Redesigning a minibinder, round by round

The target is the Activator of Hsp90 ATPase homologue 1/2-like C-terminal domain-containing protein from Bdellovibrionota.

Target sequence: MEPIKSGSKQSATHKGSTPHSKLLVIDRQYDVPVEKLFAAFSSPEALKQWWWPEGIYTDHVEWEFRNGGRYYINMKGYEQGGGGMAGSIEEVVENERIVMTDQFANERGQPISAKEANMPGEWPEKGYITFEFESHGKERSGFTLSQEGIPNELQAECIQGWSQSFDKLQNYLKGSTSQH

Starting binder sequence: MSLSEEMRERVRALIEGFPFYLHMGPEDVRERVRNFLSDYDVPEEDVEEILDEAVELVEELRRR

Predicted structure:
Amino acid sequence: MEPIKSGSKQSATHKGSTPHSKLLVIDRQYDVPVEKLFAAFSSPEALKQWWWPEGIYTDHVEWEFRNGGRYYINMKGYEQGGGGMAGSIEEVVENERIVMTDQFANERGQPISAKEANMPGEWPEKGYITFEFESHGKERSGFTLSQEGIPNELQAECIQGWSQSFDKLQNYLKGSTSQH
Amino acid sequence: MSLSEEMRERVRALIEGFPFYLHMGPEDVRERVRNFLSDYDVPEEDVEEILDEAVELVEELRRR
């Protein structure tokens, strides 16, 4: 059986990968134009304000925001902070879509396995995250997050983490809290 | 290793892997860890002990 596709944002590991896990999906709406919402993803300075859940932050963002770019966002906010999230930005379509891989990373920004990161559950070698943006008129917009590779028993925790991050994103977009 | 011993290790990894736990009160910690354990056949008396240990772990990590 031949590979299903080339050039698609879907990876060969998505189809037929094991273990097979439920797709994590989160919808969010904001009172800003889609251009402002999307800009919050294009800037390391913006990402520092909202990317990690409540109580956690980054002080080091590598963010090559283009097709084939690399990224690393470190995680801080408690005494043993270190490591973070890394991967590649597979696709960027301005104001419409971001597709990126998702891997655990050590303090040097190098991908590591979930076992090396001491995470429970069975994780693929890399996950995939898709943000699909939509305009809802000139003063409203939203996105749908889709994430592959989250172990089923960890879906609730990952949803909680993203929800906290997206609440911080709302505060950032309002401008009244973005100066922290 | 028993299932309960394995789950204690997984609960520690869960809490350490999701630092937002450090900002939860004890009732929320217990609820979320109970939900995590519900996918396994852990004896109920062991579940309660693991929940107590999870709360203590969060409090210990918060002090750091």
């Amino acid at each position: 059986m031949e590979p299903i596709k080339s050039g698609s944002k879907q990876s060969a590991t998505h189809k037929g990968s094991t273990p097979h896990s439920k797709l994590l999906v989160i919808d969010r709406q904001y009172d800003v134009p889609v251009e402002k919402l999307f800009a919050a993803f294009s800037s390391p300075e913006a990402l520092k304000q909202w990317w990690w859940p409540e109580g956690i932050y980054t002080d080091h963002v590598e963010w090559e925001f283009r097709n084939g770019g690399r990224y690393y966002i470190n995680m801080k906010g408690y005494e043993q902070g270190g490591g973070g999230m890394a991967g590649s930005i597979e696709e960027v379509v301005e104001n419409e879509r971001i597709v990126m891989t998702d891997q655990f990373a050590n303090e040097r920004g190098q991908p590591i396995s979930a076992k090396e990161a001491n995470m429970p559950g069975e994780w693929p070698e890399k996950g995939y995250i898709t943000f699909e943006f939509e305009s809802h008129g000139k003063e409203r917009s939203g996105f749908t997050l889709s994430q592959e590779g989250i172990p089923n028993e960890l879906q609730a925790e990952c949803i909680q983490g993203w929800s906290q991050s997206f609440d911080k994103l709302q505060n950032y977009l309002k401008g009244s809290t973005s100066q922290h | 290793m028993s299932l309960s011993e394995e789950m204690r290790e997984r609960v520690r990894a869960l809490i350490e892997g999701f630092p937002f736990y450090l900002h939860m009160g004890p009732e929320d910690v217990r609820e979320r860890v109970r939900n995590f354990l519900s996918d396994y056949d852990v004896p109920e008396e062991d579940v309660e002990e693991i929940l107590d240990e999870a709360v203590e772990l969060v409090e210990e990590l918060r002090r750091r």

Every structure here, and every verdict on whether a substitution helps, harms or preserves binding, is computed rather than measured.

Problem: In round 1, what does M7L+H23E+Y40H+L51A do to the starting binder, our first parent?

Solution: The variant ranks far worse, and it cannot be placed reliably on the target. In the parent, H23 in helix 2 rests against target G55, loop residue Y40 grazes target E153, and M7 and L51 make no lasting contact. The new charge at position 23 or a disturbed binder fold could be responsible, but the four effects cannot be separated.

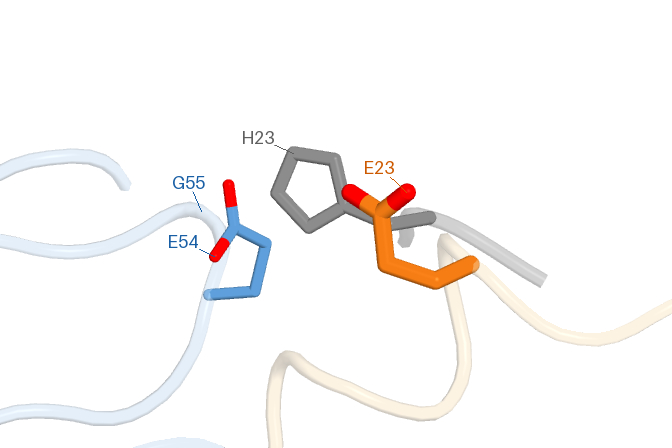
H23E near target E54 and G55, with the old side chain in gray, the new one in orange and target residues in blue. Each close-up shows one of several predicted models, with close polar atoms joined by dashes; the text goes by what most predictions agree on, which may be fewer bonds.

Problem: Round 2 rewrites part of the binder's first helix. How does R10A+A13Q+E16Q+G17N fare?

Solution: It comes out far ahead in the prediction and becomes the parent. Where G17 only brushed target M119, N17 packs against it and hydrogen bonds to the backbone of target N118. Q13 keeps alanine's contacts with target N118 and P120, Q16 trades a hydrogen bond to N118 for packing on target Q80, and position 10 stays marginal.

The pose also shifts. Binder H23 leaves target G55, and binder D39 gains a hydrogen bond to the backbone of target E153. An amide suits the exposed backbone of a loop, so N17 is a plausible contributor, though this round does not isolate it.

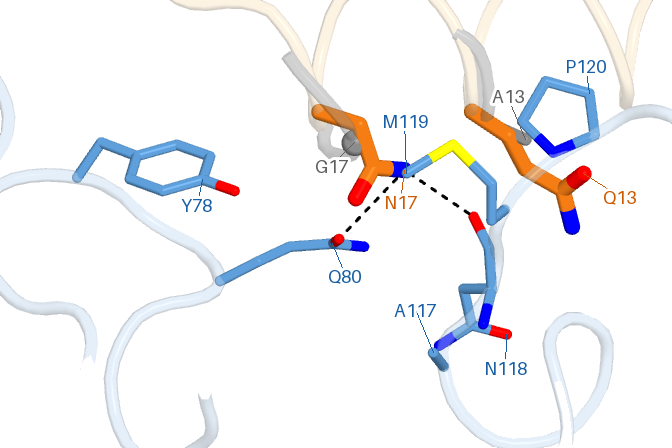
G17N and A13Q among target Y78, Q80, N118, M119 and P120.

Problem: What happens when round 3 adds A10G+F18L+L61M to this parent?

Solution: The design scores far below the parent, with no trustworthy pose. Of the three original residues, only F18 has substantial contacts, reaching from a binder loop to target M119, E157 and C158. Leucine may fill that space less well than a flat ring, and glycine at position 10 may also loosen helix 1.

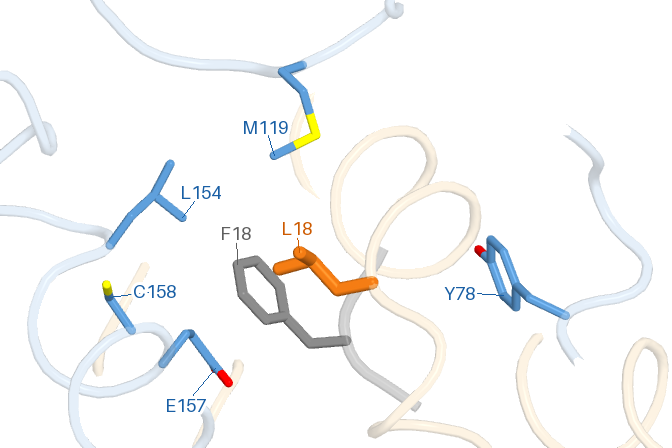
F18L with target Y78, M119, L154, E157 and C158.

Problem: Round 4 alters a loop, helix 3 and the binder's tail. Where does M24Q+F36R+R64G rank?

Solution: It ranks far worse, and its position on the target becomes uncertain. The parent's F36 lies against target P120, E153 and L154, its R64 forms a salt bridge with target E79, and its M24 only skims target Q160. Putting a charge on a largely nonpolar patch and deleting a salt bridge could each be costly.

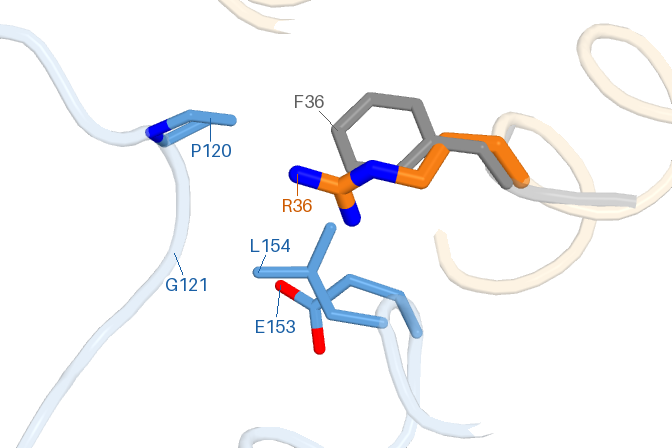
F36R, overlaid on the parent's pose, with target P120, G121, E153 and L154.

Problem: In round 5, how does the binder respond to F36H alone?

Solution: This substitution is expected to reduce affinity sharply, and no dependable pose emerges. Histidine keeps a ring, but a smaller and more polar one. Target P120 and L154 offer hydrocarbon surfaces, which probably suit phenylalanine better.

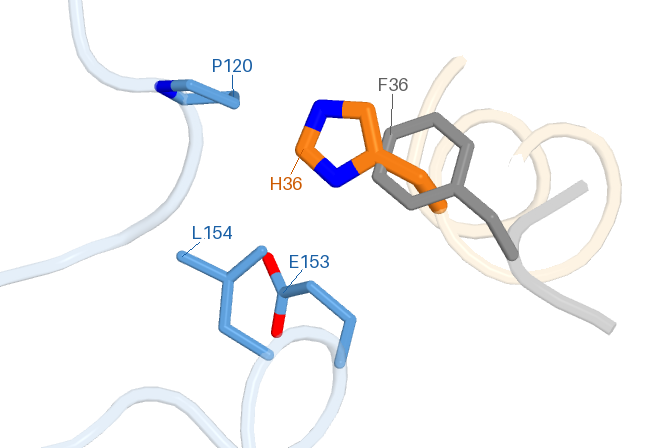
F36H beside target P120, E153 and L154.

Problem: Round 6 spans the binder's first two helices. What comes of Q13F+N17G+F20L?

Solution: The variant falls far behind in the prediction and has no clear placement. Glycine removes the side chain that bonded to the backbone of target N118, while phenylalanine adds bulk where Q13 met target N118 and P120. Leucine replaces a ring that lay along target E157, Q160 and Q164. Any of these could contribute.

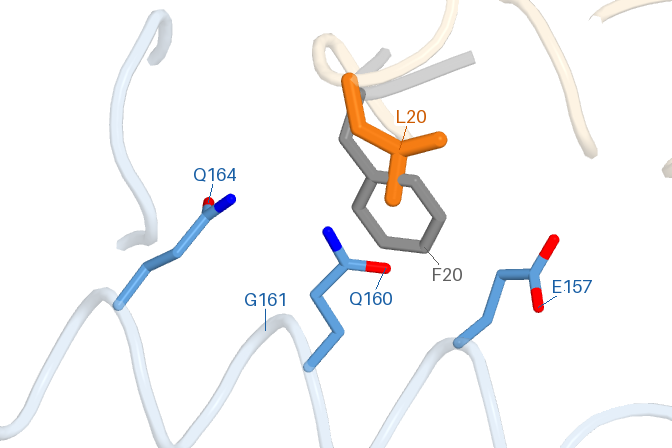
F20L with target E157, Q160, G161 and Q164.

Problem: Round 7 puts a positive charge in binder helix 2. What is the effect of Y21K?

Solution: Y21K scores far below the parent, leaving the pose unresolved. The parent's Y21 hydrogen bonds to target E157. Lysine might seem a natural partner for glutamate, but its flexible chain apparently cannot stand in for a hydroxyl held on a rigid ring.

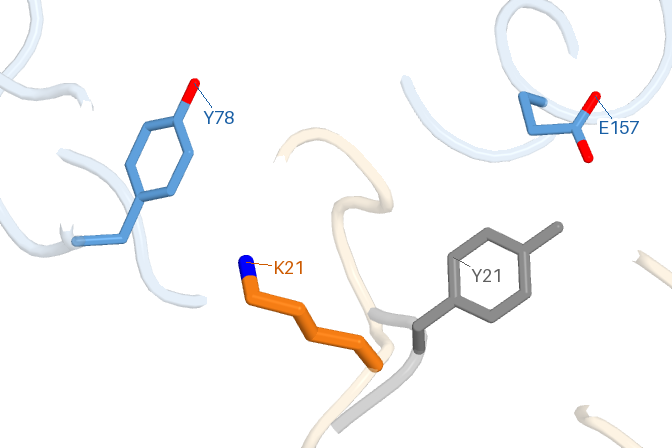
Y21K, overlaid on the parent's pose, with target Y78 and E157.

Problem: How does N17F, at the end of binder helix 1, perform in round 8?

Solution: It ranks far worse. The modelled F17 packs against target M75, Y78, F104 and M119, and its backbone hydrogen bonds to Y78, but asparagine's bond to the backbone of target N118 is gone. That specific polar link seems to be worth more than broad hydrophobic contact, although the contacts alone do not prove it.

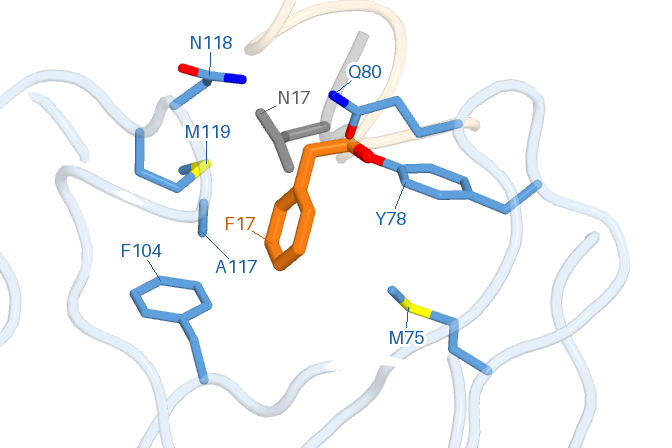
N17F among target M75, Y78, F104, N118 and M119.

Problem: Round 9 places an aromatic ring in the loop after binder helix 2. What does M24F do?

Solution: It ranks about level with the parent, which is retained. M24 made only glancing contact with target Q160, and F24 finds no steady partner. Binder R32 also stops packing against target E157, with little apparent consequence. Position 24 looks peripheral.

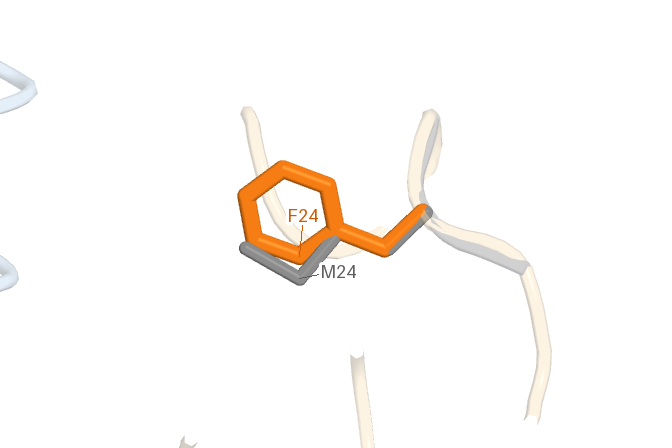
M24F, with the parent overlaid on the variant's pose and no target residue near enough to draw.

Problem: In round 10, how does the binder fare with Q13F by itself?

Solution: The prediction puts it far behind, without a reliable pose. Alanine and glutamine both fit against target N118 and P120, so a bulky, rigid ring is probably too much for the space beside this loop. Q13F alone could account for round 6, which leaves the effects of N17G and F20L unsettled.

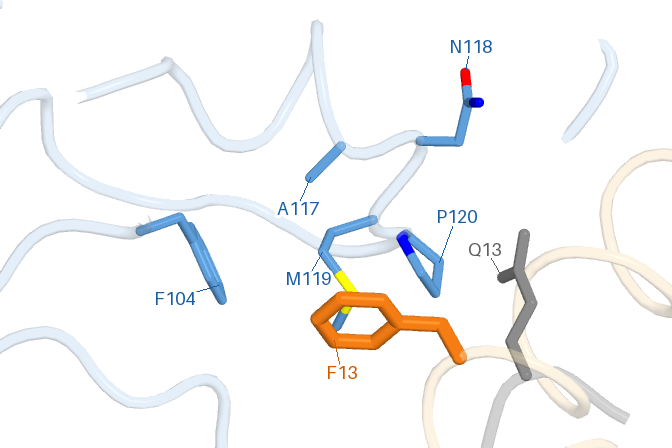
Q13F with target F104, A117, N118, M119 and P120.

Problem: Round 11 touches three binder helices. How does M7L+H23D+D28E compare with the parent?

Solution: It scores above the parent and takes its place. None of the three positions holds a steady target contact before or after, so direct contacts do not explain the gain. Elsewhere, binder R32 goes from packing against target E157 to forming a salt bridge with it, which may reflect an indirect effect. M7L was also present in round 1, and its return suggests that leucine itself is tolerable here.

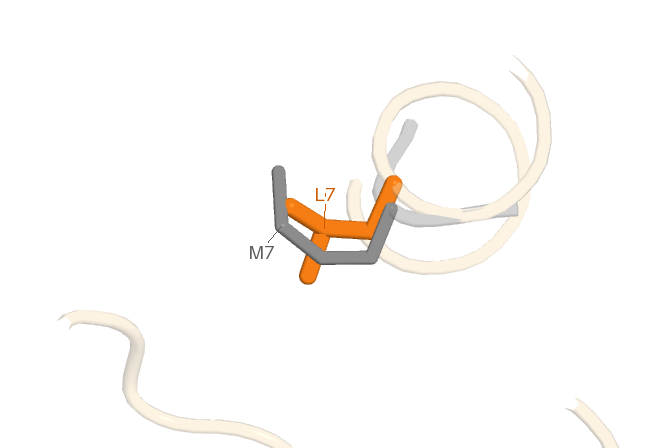
M7L, with no target residue near enough to draw.

Problem: What does round 12 bring, with L14Y+Q16P+R32Y in binder helices 1 and 3?

Solution: The combination is expected to reduce affinity greatly, and no convincing complex is predicted. In the parent, L14 packs against target E157 and Q16 against target Q80, while R32 pairs with E157 and hydrogen bonds to target Q160. Tyrosine at 32 cannot make that salt bridge, tyrosine at 14 may crowd its neighbours, and proline can disrupt a helix. The loss cannot be assigned to any one of them.

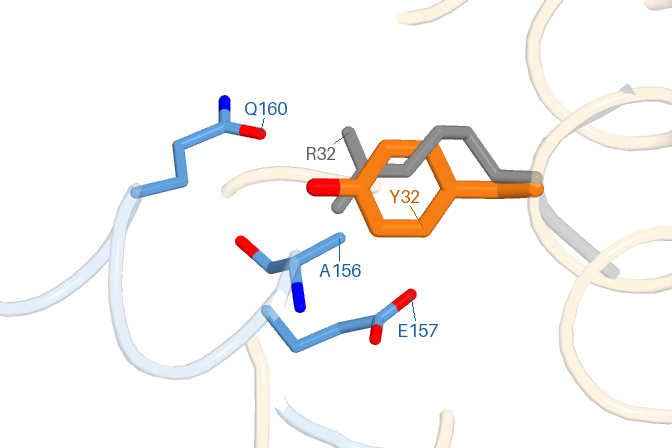
R32Y, overlaid on the parent's pose, with target A156, E157 and Q160.

Problem: Round 13 swaps an acid for an aromatic residue in binder helix 3. Where does D39Y land?

Solution: D39Y ranks better and is carried forward. D39 hydrogen bonded to the backbone of target E153, but it also held a negative charge close to that glutamate. Y39 gives up the bond and packs against target N152 and E153, while binder Y40 gains contact with target H14. Relief from repulsion, together with the added packing, probably outweighs the lost bond.

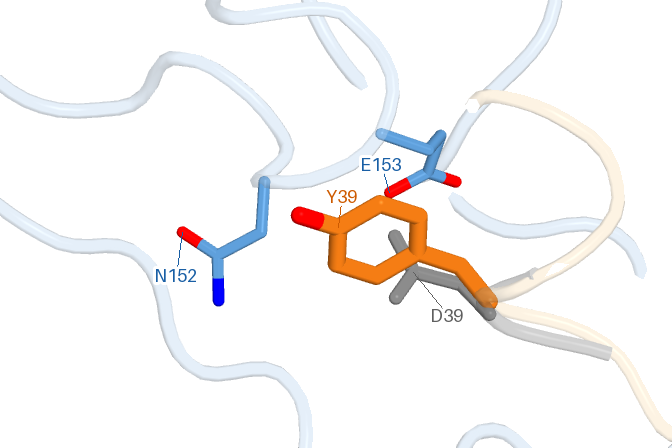
D39Y beside target N152 and E153, with the previous binder overlaid on the variant's pose.

Problem: In round 14, what follows from Y21E in binder helix 2?

Solution: The variant comes out far behind in the prediction, with its placement in doubt. In this parent, Y21 both hydrogen bonds to target E157 and packs against it. Glutamate could repel E157, but lysine also fared badly here, so loss of the tyrosine is the simpler explanation for both results.

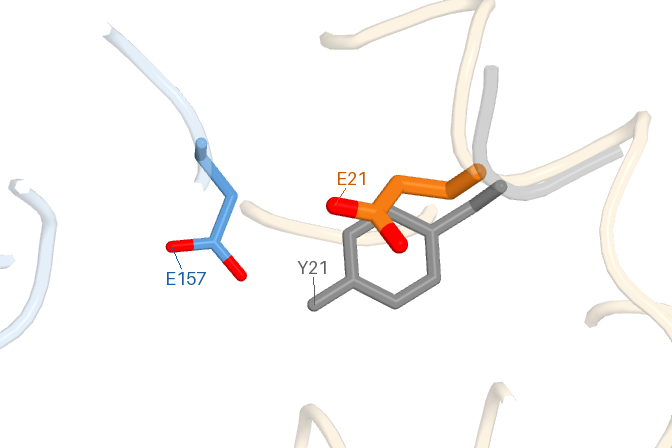
Y21E, overlaid on the parent's pose, with target E157.

Problem: Round 15 exchanges one hydrophobic residue for another in binder helix 3. How does F36L do?

Solution: It scores far below the parent and yields no settled pose. Leucine is nonpolar, but it lacks the broad face that F36 presents to target P120, E153 and L154. Taken with F36H, this suggests that the patch needs a side chain that is both large and hydrophobic.

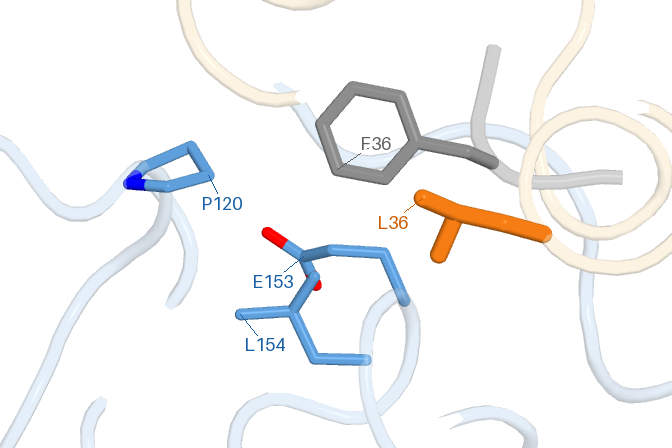
F36L beside target P120, E153 and L154.

Problem: What is the result of binder substitutions L14E+F18W+R64M in round 16?

Solution: The design ranks far worse, and its docking is unreliable. L14E puts an acid where leucine touched target E157, F18W enlarges a ring fitted against target M119 and E157, and R64M removes the charge that paired with target E79. Repulsion, crowding and the missing salt bridge are all plausible causes.

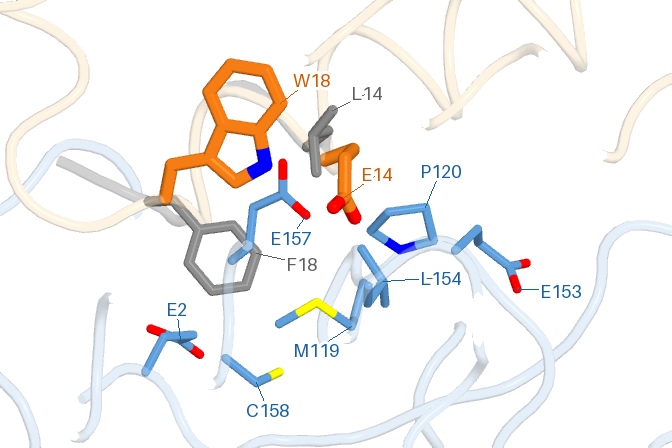
F18W and L14E, overlaid on the parent's pose, with target M119, P120, E153, L154, E157 and C158.

The best design overall comes from round 13 and ranks far better than the start, with a confidently predicted interface. It carries M7L+R10A+A13Q+E16Q+G17N+H23D+D28E+D39Y.

Final binder sequence: MSLSEELREAVRQLIQNFPFYLDMGPEEVRERVRNFLSYYDVPEEDVEEILDEAVELVEELRRR

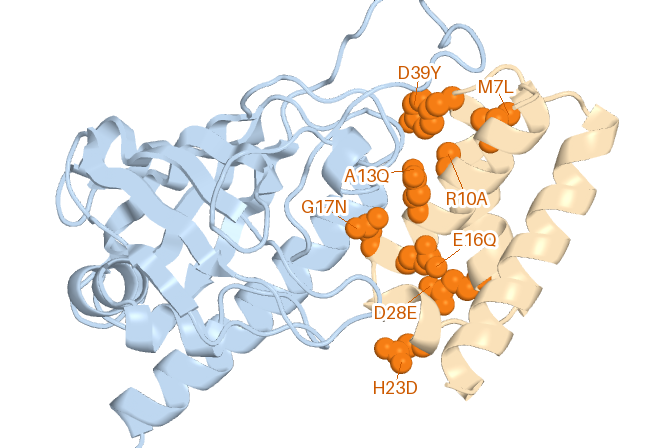
The final complex, with the target in pale blue, the binder in pale orange and side chains that differ from the start as orange spheres.

The predictions favor a binder that surrounds target E157, with nonpolar packing from L14, F18 and F20, a hydrogen bond from Y21 and a salt bridge from R32. The evidence is firmest for tyrosine at 21, since the others were changed only in combinations. The same caution applies to binder R64 and its salt bridge with target E79.

Along the target loop from N118 to P120, the predictions favor asparagine at binder position 17 to bond with the backbone, and a small or flexible side chain such as glutamine at 13. They also favor phenylalanine at 36 against target P120 and L154, and a neutral tyrosine at 39 beside target E153. The choices to avoid are phenylalanine at 13 or 17, a charge of either sign at 21, a smaller or more polar residue at 36, and an acid at 39.